The binder covered a patch of a YokE-like PH domain-containing protein from Actinocatenispora, where several strands and their neighbouring loops presented a mixture of nonpolar side chains and arginines. It was a 66-residue minibinder that met this surface with two helices. All structures and effects on binding described here came from computer prediction, with nothing measured in a laboratory.

Target sequence: MDTFSLSLLPAAADAGLDTLTVSRHVPVFRRDVGRHDTTLAVAQCVDPNRFINAGLVLLLTRRRLVVTRQSRLFDRVRPLISADLTELAEIDWTPRDRIGLLDLRFAVDGDRHHLWVRAPHRQQLGHLVSVFGRTFAAGTDELAARRHAPGRNIPRQR

Starting binder: NRSPLGLTLPEEDRVLRIMFRASRRVLSALENSGRASQEAIDDAIAITVGLSDAIDAVNEKMRRAA

Predicted complex (target, then binder):
């Protein structure tokens, strides 16, 4: 079992995802995520601007952000967003403690996304805030370090 | 196909989706007014999320019935 799968299961349990939801979404995640990647967080989410049928799950790893959506009438799950973390722009996250969610906004390829990332309890919300903070606010140098292409210039914050 | 309102599952799904979109419009109006309290905005978000949960539950029932 790869590092991704071993790290996903505890994260899904901490996020309150039931086993049926995990079993439906994991195969799709595995198509987009490297076997050596590490799950940082997984959570149910809501897209208030694009939703017709619910069933969104967000996965954040050390390298990728993936959002999958389950079909209304079938067990089929499809990726809605799949991006390397270096492709994300204008990322902003705000905890809404009273209602137990993380208000997440970002851009991928010029498309703006808005998601309400669910946290079933305060400890999980604190975990989400910590993970996003370490990954994006303090992790600008970490993201740059993960890009290893000599002769490719990636804009950097100081 | 049993609903508290006497609707089939597809009808309940459709009504919930209409309510979800309406709740989102209310939320947008509150946000754009610049005069709504944070608590009012949070309540509108919570309602919208609750409708999403209800849609998820109906969709799961529809999948299991198929």
């Amino acid at each position: 079992m790869d590092t991704f799968s071993l790290s996903l299961l505890p994260a899904a349990a901490d996020a309150g995802l039931d086993t049926l939801t995990v079993s439906r979404h994991v195969p799709v995640f595995r198509r987009d995520v490297g076997r050596h990647d590490t799950t940082l967080a997984v959570a149910q989410c809501v897209d208030p601007n694009r939703f017709i049928n619910a069933g969104l799950v967000l996965l954040l790893t050390r390298r990728r952000l993936v959002v999958t959506r389950q079909s209304r009438l079938f067990d089929r799950v499809r990726p809605l967003i799949s991006a390397d973390l270096t492709e994300l722009a204008e990322i902003d996250w705000t905890p809404r403690d009273r209602i137990g969610l993380l208000d997440l906004r970002f851009a991928v390829d010029g498309d703006r996304h808005h998601l309400w990332v669910r946290a079933p309890h305060r400890q999980q919300l604190g975990h989400l805030v910590s993970v996003f903070g370490r990954t994006f606010a303090a992790g600008t140098d970490e993201l740059a370090a993960r890009r290893h292409a000599p002769g490719r210039n990636i804009p950097r914050q100081r | 196909n049993r609903s508290p309102l006497g609707l089939t599952l597809p009808e309940e799904d459709r009504v919930l989706r209409i309510m979800f979109r309406a709740s989102r419009r209310v939320l947008s109006a509150l946000e754009n007014s610049g005069r709504a309290s944070q608590e009012a905005i949070d309540d509108a978000i919570a309602i919208t999320v609750g409708l999403s949960d209800a849609i998820d539950a109906v969709n799961e029932k529809m999948r299991r019935a198929a």

At the start, helix 1 of the binder lay along the target loop around Pro48. Helix 2 ran from the target's Arg96, Arg98 and Ile99, past Trp116 and Arg118, to the loop around Arg72. Each candidate was made from the current lead and compared with it.

Binding to the target under S52G was predicted to be preserved. Ser52, on binder helix 2, had rested against the target's Val46, whereas glycine only grazed Phe51 and Asn53. The binder settled into a somewhat different position, and new contacts along the target's Arg50 to Ile52 may have offset those lost. The starting design remained the lead.

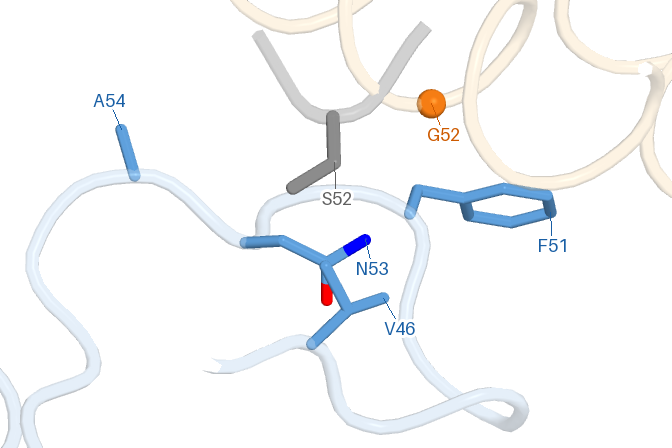
S52G near the target's Val46, Phe51 and Asn53, with the old side chain gray, the new one orange and target residues blue. In every panel, a dashed line is a polar contact in that particular model; some don't hold up in repeat predictions, and the text doesn't count them.

It seemed from the prediction that the D13K variant bound about as strongly as the current lead. Asp13, on binder helix 1, had formed a salt bridge with the target's Arg72, and lysine put a positive charge there instead. Tolerance of this reversal suggested that the pairing contributed little. The mutation was not kept.

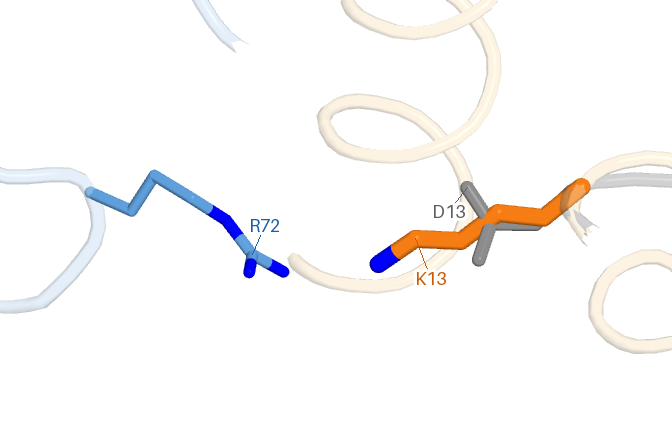
D13K beside the target's Arg72, with the old binder laid onto the new pose.

The predicted outcome of T48I was a gain in binding. Position 48 of binder helix 2 lay against the target's Trp116 both before and after. Isoleucine retains threonine's branched shape but replaces the hydroxyl with a larger hydrocarbon group, which probably suited the broad indole ring better. This candidate became the current lead.

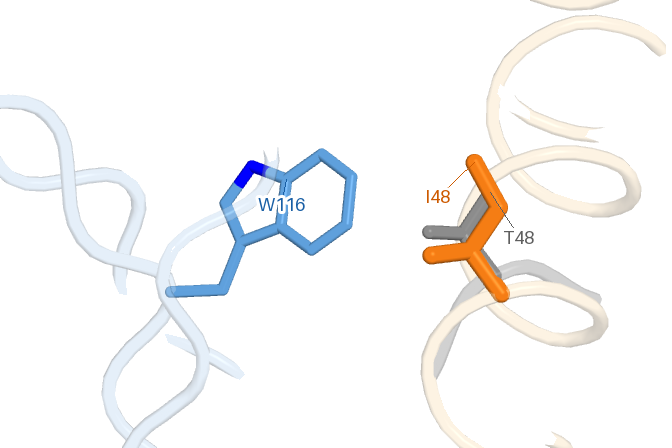
T48I against the target's Trp116.

Entry — E39Y, binder against the target: no predicted change from the current lead. Glu39, on binder helix 2, had leaned on the target's Arg98 and formed a salt bridge with it. Tyrosine gave up the charge pairing but stayed in contact, with a hydrogen bond from its backbone that may have compensated. The lead kept Glu39.

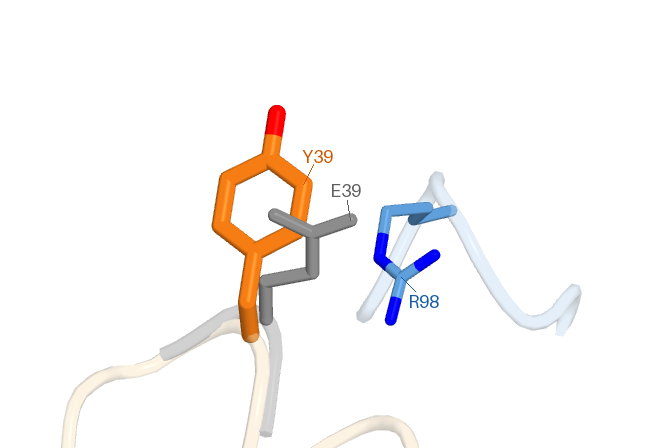
E39Y next to the target's Arg98.

Modelled binding under R17E was essentially unchanged. Arg17, on binder helix 1, had sat near the like charge of the target's Arg72, and glutamate turned that encounter into a salt bridge. The binder's Phe20 also reached the target's Asn53. As with D13K, charge matching between helix 1 and Arg72 appeared to matter little, and the mutation was set aside.

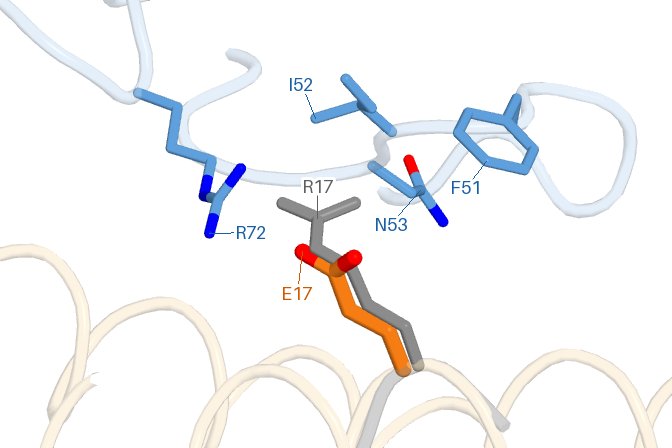
R17E with the target's Phe51, Ile52, Asn53 and Arg72.

The E39Q variant appeared, by computation, to bind about as well as the current lead. Glutamine has nearly the shape of glutamate but no charge, and it lost the salt bridge to the target's Arg98, only brushing that residue. The bridge therefore looked dispensable. The lead stayed as it was.

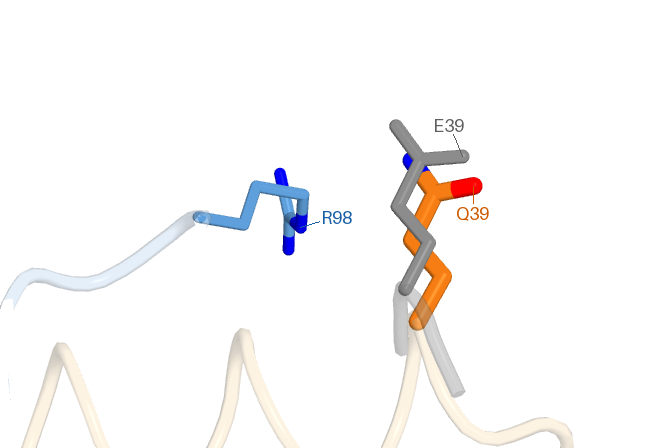
E39Q near the target's Arg98.

The computed result of R63H was a gain in binding. Arg63, near the end of binder helix 2, had touched the target's Gln70, Leu73 and Phe74 and hydrogen-bonded to the backbone of Ser71 and Arg72, but it also lay close to the target's positively charged Arg24. The shorter, mostly neutral histidine made only a glancing contact with Arg72.

Elsewhere, the binder's Phe20 gained contact with the target's Arg50 and Phe51, and its Ala46 with Ile99, while its Asp13 lost the bridge to Arg72. Relief of charge repulsion, a better seat on the Phe51 loop, or both may have outweighed the lost contacts. The current lead now carried T48I/R63H.

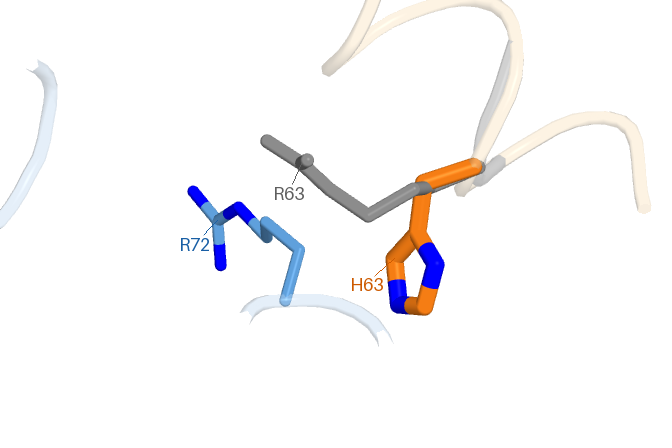
R63H near the target's Arg72, with the old binder laid onto the new pose.

Entry — D56Q, binder against the target: a large predicted regression from the current lead. Asp56, on binder helix 2, had nestled against the target's Ile52, Asn53 and Ala54, hydrogen-bonding to the backbone of the last two. Glutamine merely skimmed Ala54 and Gly55, and other binder contacts with Arg50, Phe51 and Ile52 disappeared. A short carboxylate is well suited to accepting hydrogen bonds from backbone amides, and the longer, neutral side chain probably could not hold the loop in the same way. Asp56 was retained.

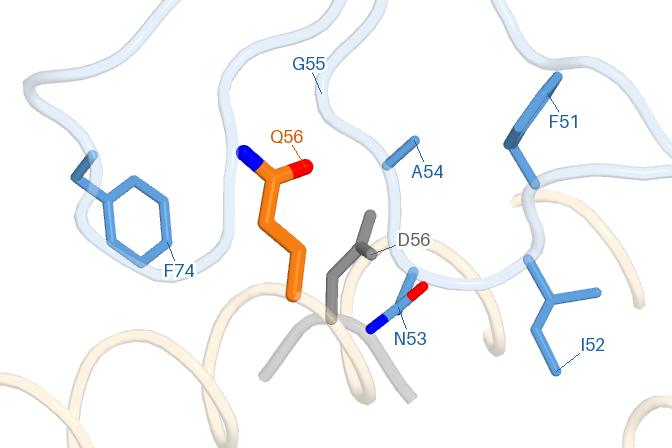
D56Q beside the target loop from Phe51 to Gly55, with Phe74 also drawn.

Predicted binding under F20D was severely impaired. The ring of Phe20, on binder helix 1, had lain against the target's Pro48, Arg50 and Phe51, while aspartate scarcely reached Phe51. The binder moved, its Arg24 finding new backbone hydrogen bonds and its Ser52 losing the one to the target's Asn53. A small, charged group was presumably a poor substitute for a ring on this surface, and the candidate was dropped.

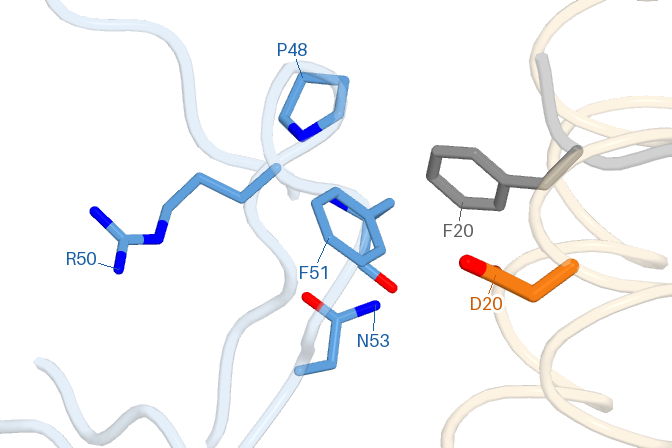
F20D with the target's Pro48, Arg50, Phe51 and Asn53.

In the model, the R17P variant seemed to bind far less strongly than the current lead. Proline touched the target's Phe51 just as arginine had, and only the contact between the binder's Asn59 and the target's Ile52 was lost, so the contacts explained little. Since glutamate had been tolerated here earlier, the likelier cause was proline's backbone, which lacks the amide hydrogen that a helix needs. The lead kept Arg17.

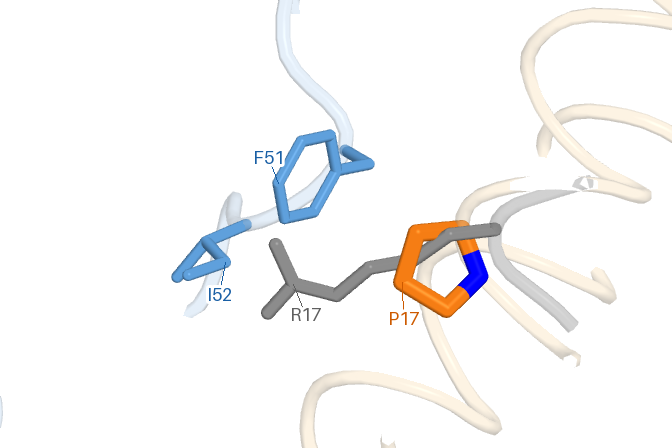
R17P beside the target's Phe51 and Ile52.

The expected outcome of E39K was no real change in binding. In this lead, Glu39 lay against the target's Arg98 without a salt bridge, and lysine did the same despite its opposite charge. Farther along helix 2, the binder's Val49 reached the target's Val46 and its Ser52 hydrogen-bonded to the backbone of Phe51, with no evident benefit. The mutation was not adopted.

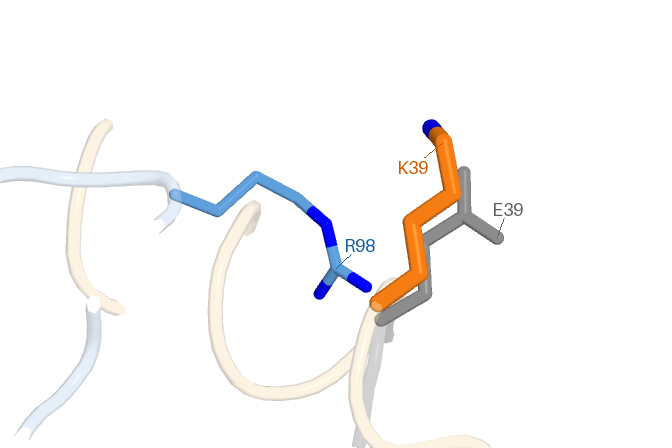
E39K alongside the target's Arg98.

Entry — I55N, binder against the target: a predicted regression from the current lead. Ile55, on binder helix 2, had made a nonpolar contact with the target's Phe51. Asparagine exchanged it for a hydrogen bond to that residue's backbone. Covering the phenylalanine was apparently worth more than the new polar bond, and Ile55 stayed.

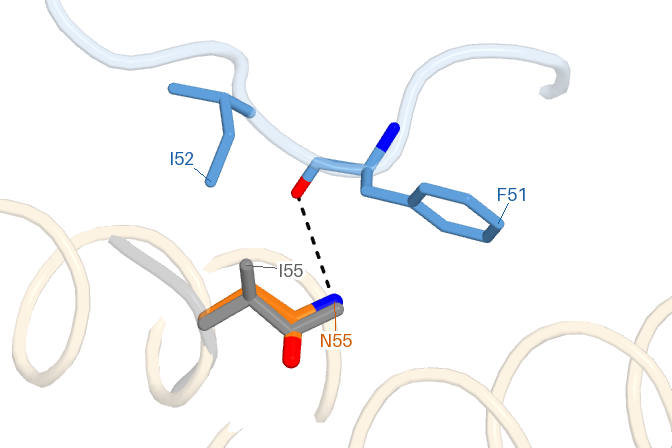
I55N by the target's Phe51 and Ile52.

Binding under F20H was computed to be preserved. Histidine no longer lay against the target's Pro48 and Arg50 as phenylalanine had, but it stayed on Phe51 and hydrogen-bonded to the Arg50 backbone. Taken with F20D, this suggested that the position needed a ring able to reach Phe51 and could accept a polar one. The lead kept Phe20.

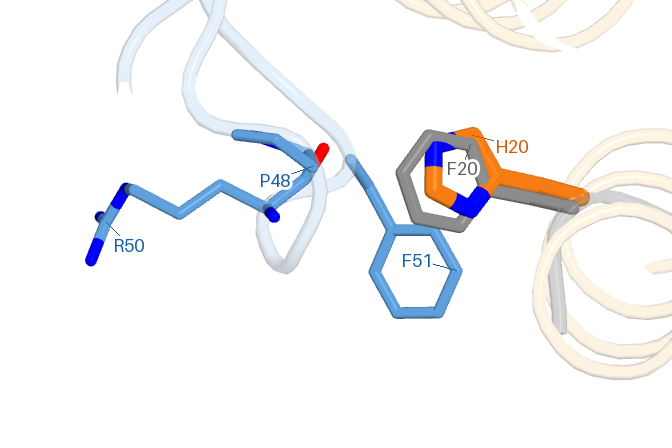
F20H with the target's Pro48, Arg50 and Phe51.

The prediction suggested that the D53G variant bound less strongly than the current lead. Asp53, on binder helix 2, had formed a salt bridge with the target's Arg118, and glycine made no lasting contact. The bridge from the binder's Asp42 to the target's Arg98 also went. Lost charge pairing was a plausible cause, although glycine may also have loosened the helix. The candidate was discarded.

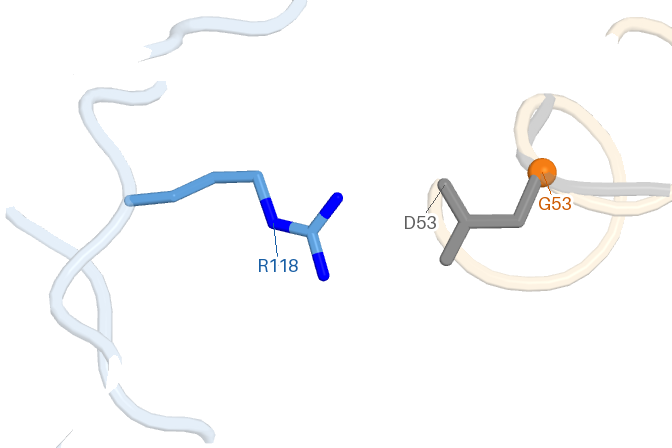
D53G opposite the target's Arg118.

The modelled outcome of S52I was a loss of binding. The binder's Ser52 had hydrogen-bonded to the target's Asn53, and isoleucine instead pressed against Val46 and Asn53, while the binder's Ala46 parted from Ile99. Glycine had been tolerated in the starting design, so crowding by a bulky side chain seemed likelier than a strict need for the hydroxyl. Ser52 was kept.

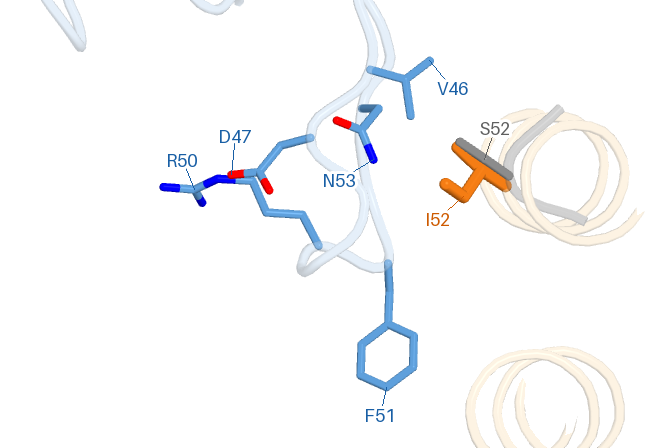
S52I among the target's Val46, Asp47, Arg50, Phe51 and Asn53.

Entry — E39D, binder against the target: no computed change from the current lead. Where glutamate had simply rested on the target's Arg98, aspartate formed a salt bridge and a hydrogen bond from its own backbone. The binder's Asp42 lost its bridge to the same arginine, so one pairing may just have replaced another. The lead was unchanged.

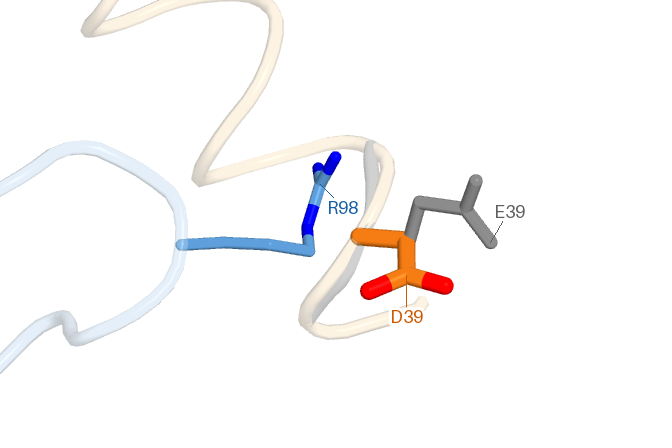
E39D beside the target's Arg98.

Binding under R24L was predicted to be greatly impaired. The binder's Arg24, on helix 1, had lain along the target's Pro48 and Asn49, hydrogen-bonding to the backbone of the first and to the second. Leucine kept only the nonpolar contact with Pro48, and the binder's Arg17 and Phe20 both came away from Phe51. The arginine's reach and hydrogen bonds probably held helix 1 against this loop, and the mutation was rejected.

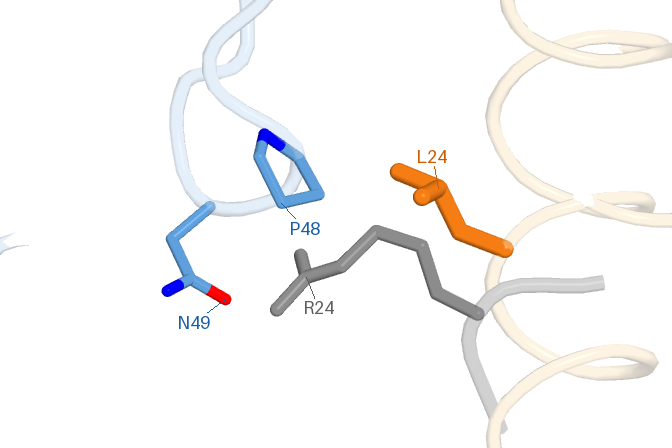
R24L at the target's Pro48 and Asn49.

It appeared from the model that the I45Y variant bound much more weakly than the current lead. Ile45, on binder helix 2, had fitted among the target's Arg96, Ile99 and Trp116. Tyrosine kept these neighbours and added hydrogen bonds to Arg96 and Asp103, while the binder's Asp42 left Ile99. Those contacts did not account for so large a loss, though the ring may have been too big for the space, or its hydroxyl costly to bury. Ile45 remained.

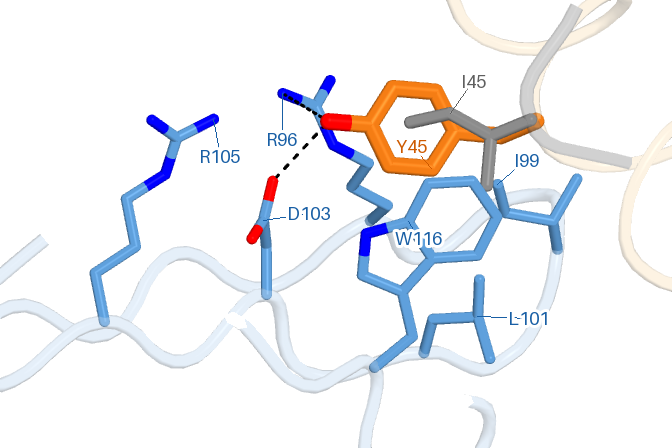
I45Y among the target's Arg96, Ile99, Leu101, Asp103, Arg105 and Trp116.

The predicted outcome of E39R was no real change in binding. Like glutamate, arginine lay against the target's Arg98, although it now brought like charges together. With acidic, basic, neutral and aromatic replacements all tolerated, binder position 39 seemed to have little influence. The mutation was not carried forward.

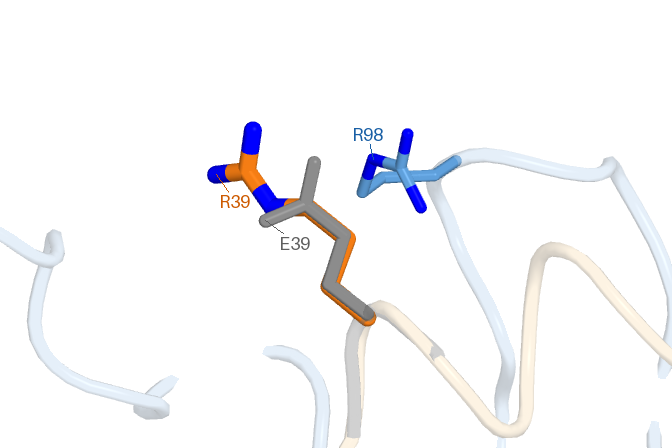
E39R next to the target's Arg98, with the old binder laid onto the new pose.

The best design overall was T48I/R63H, which was predicted to bind far better than the starting design, with a confidently modelled interface.

Final binder: NRSPLGLTLPEEDRVLRIMFRASRRVLSALENSGRASQEAIDDAIAIIVGLSDAIDAVNEKMHRAA

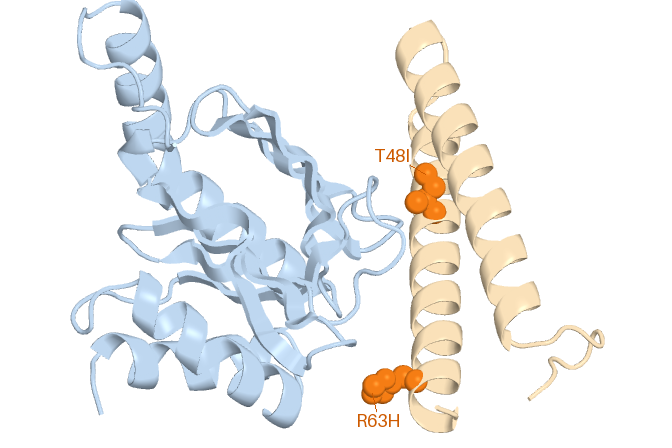
The whole final complex, with the target pale blue, the binder pale orange and the side chains changed by T48I/R63H as orange spheres.

The predictions favored a binder that gripped the target loop from Pro48 to Ala54 with both helices. On the binder, that meant arginine at 24 and aspartate at 56 for hydrogen bonds to the loop, with a ring at 20 (phenylalanine or histidine) and a nonpolar isoleucine at 55 against the target's Phe51. Around the target's Trp116, they favored isoleucine at binder positions 45 and 48, with an aspartate at 53 facing Arg118. Position 52 did best when small, and histidine was preferred to arginine at 63. The binder's Asp42 and Asp43 also paired with target arginines, but were never varied.

Changing the charge at binder positions 13, 17 or 39 made little predicted difference. The changes to avoid were proline at 17 and glycine at 53 within the helices, extra bulk at 45 or 52, small polar replacements at 20 or 55, and loss of the loop hydrogen bonds at 24 or 56.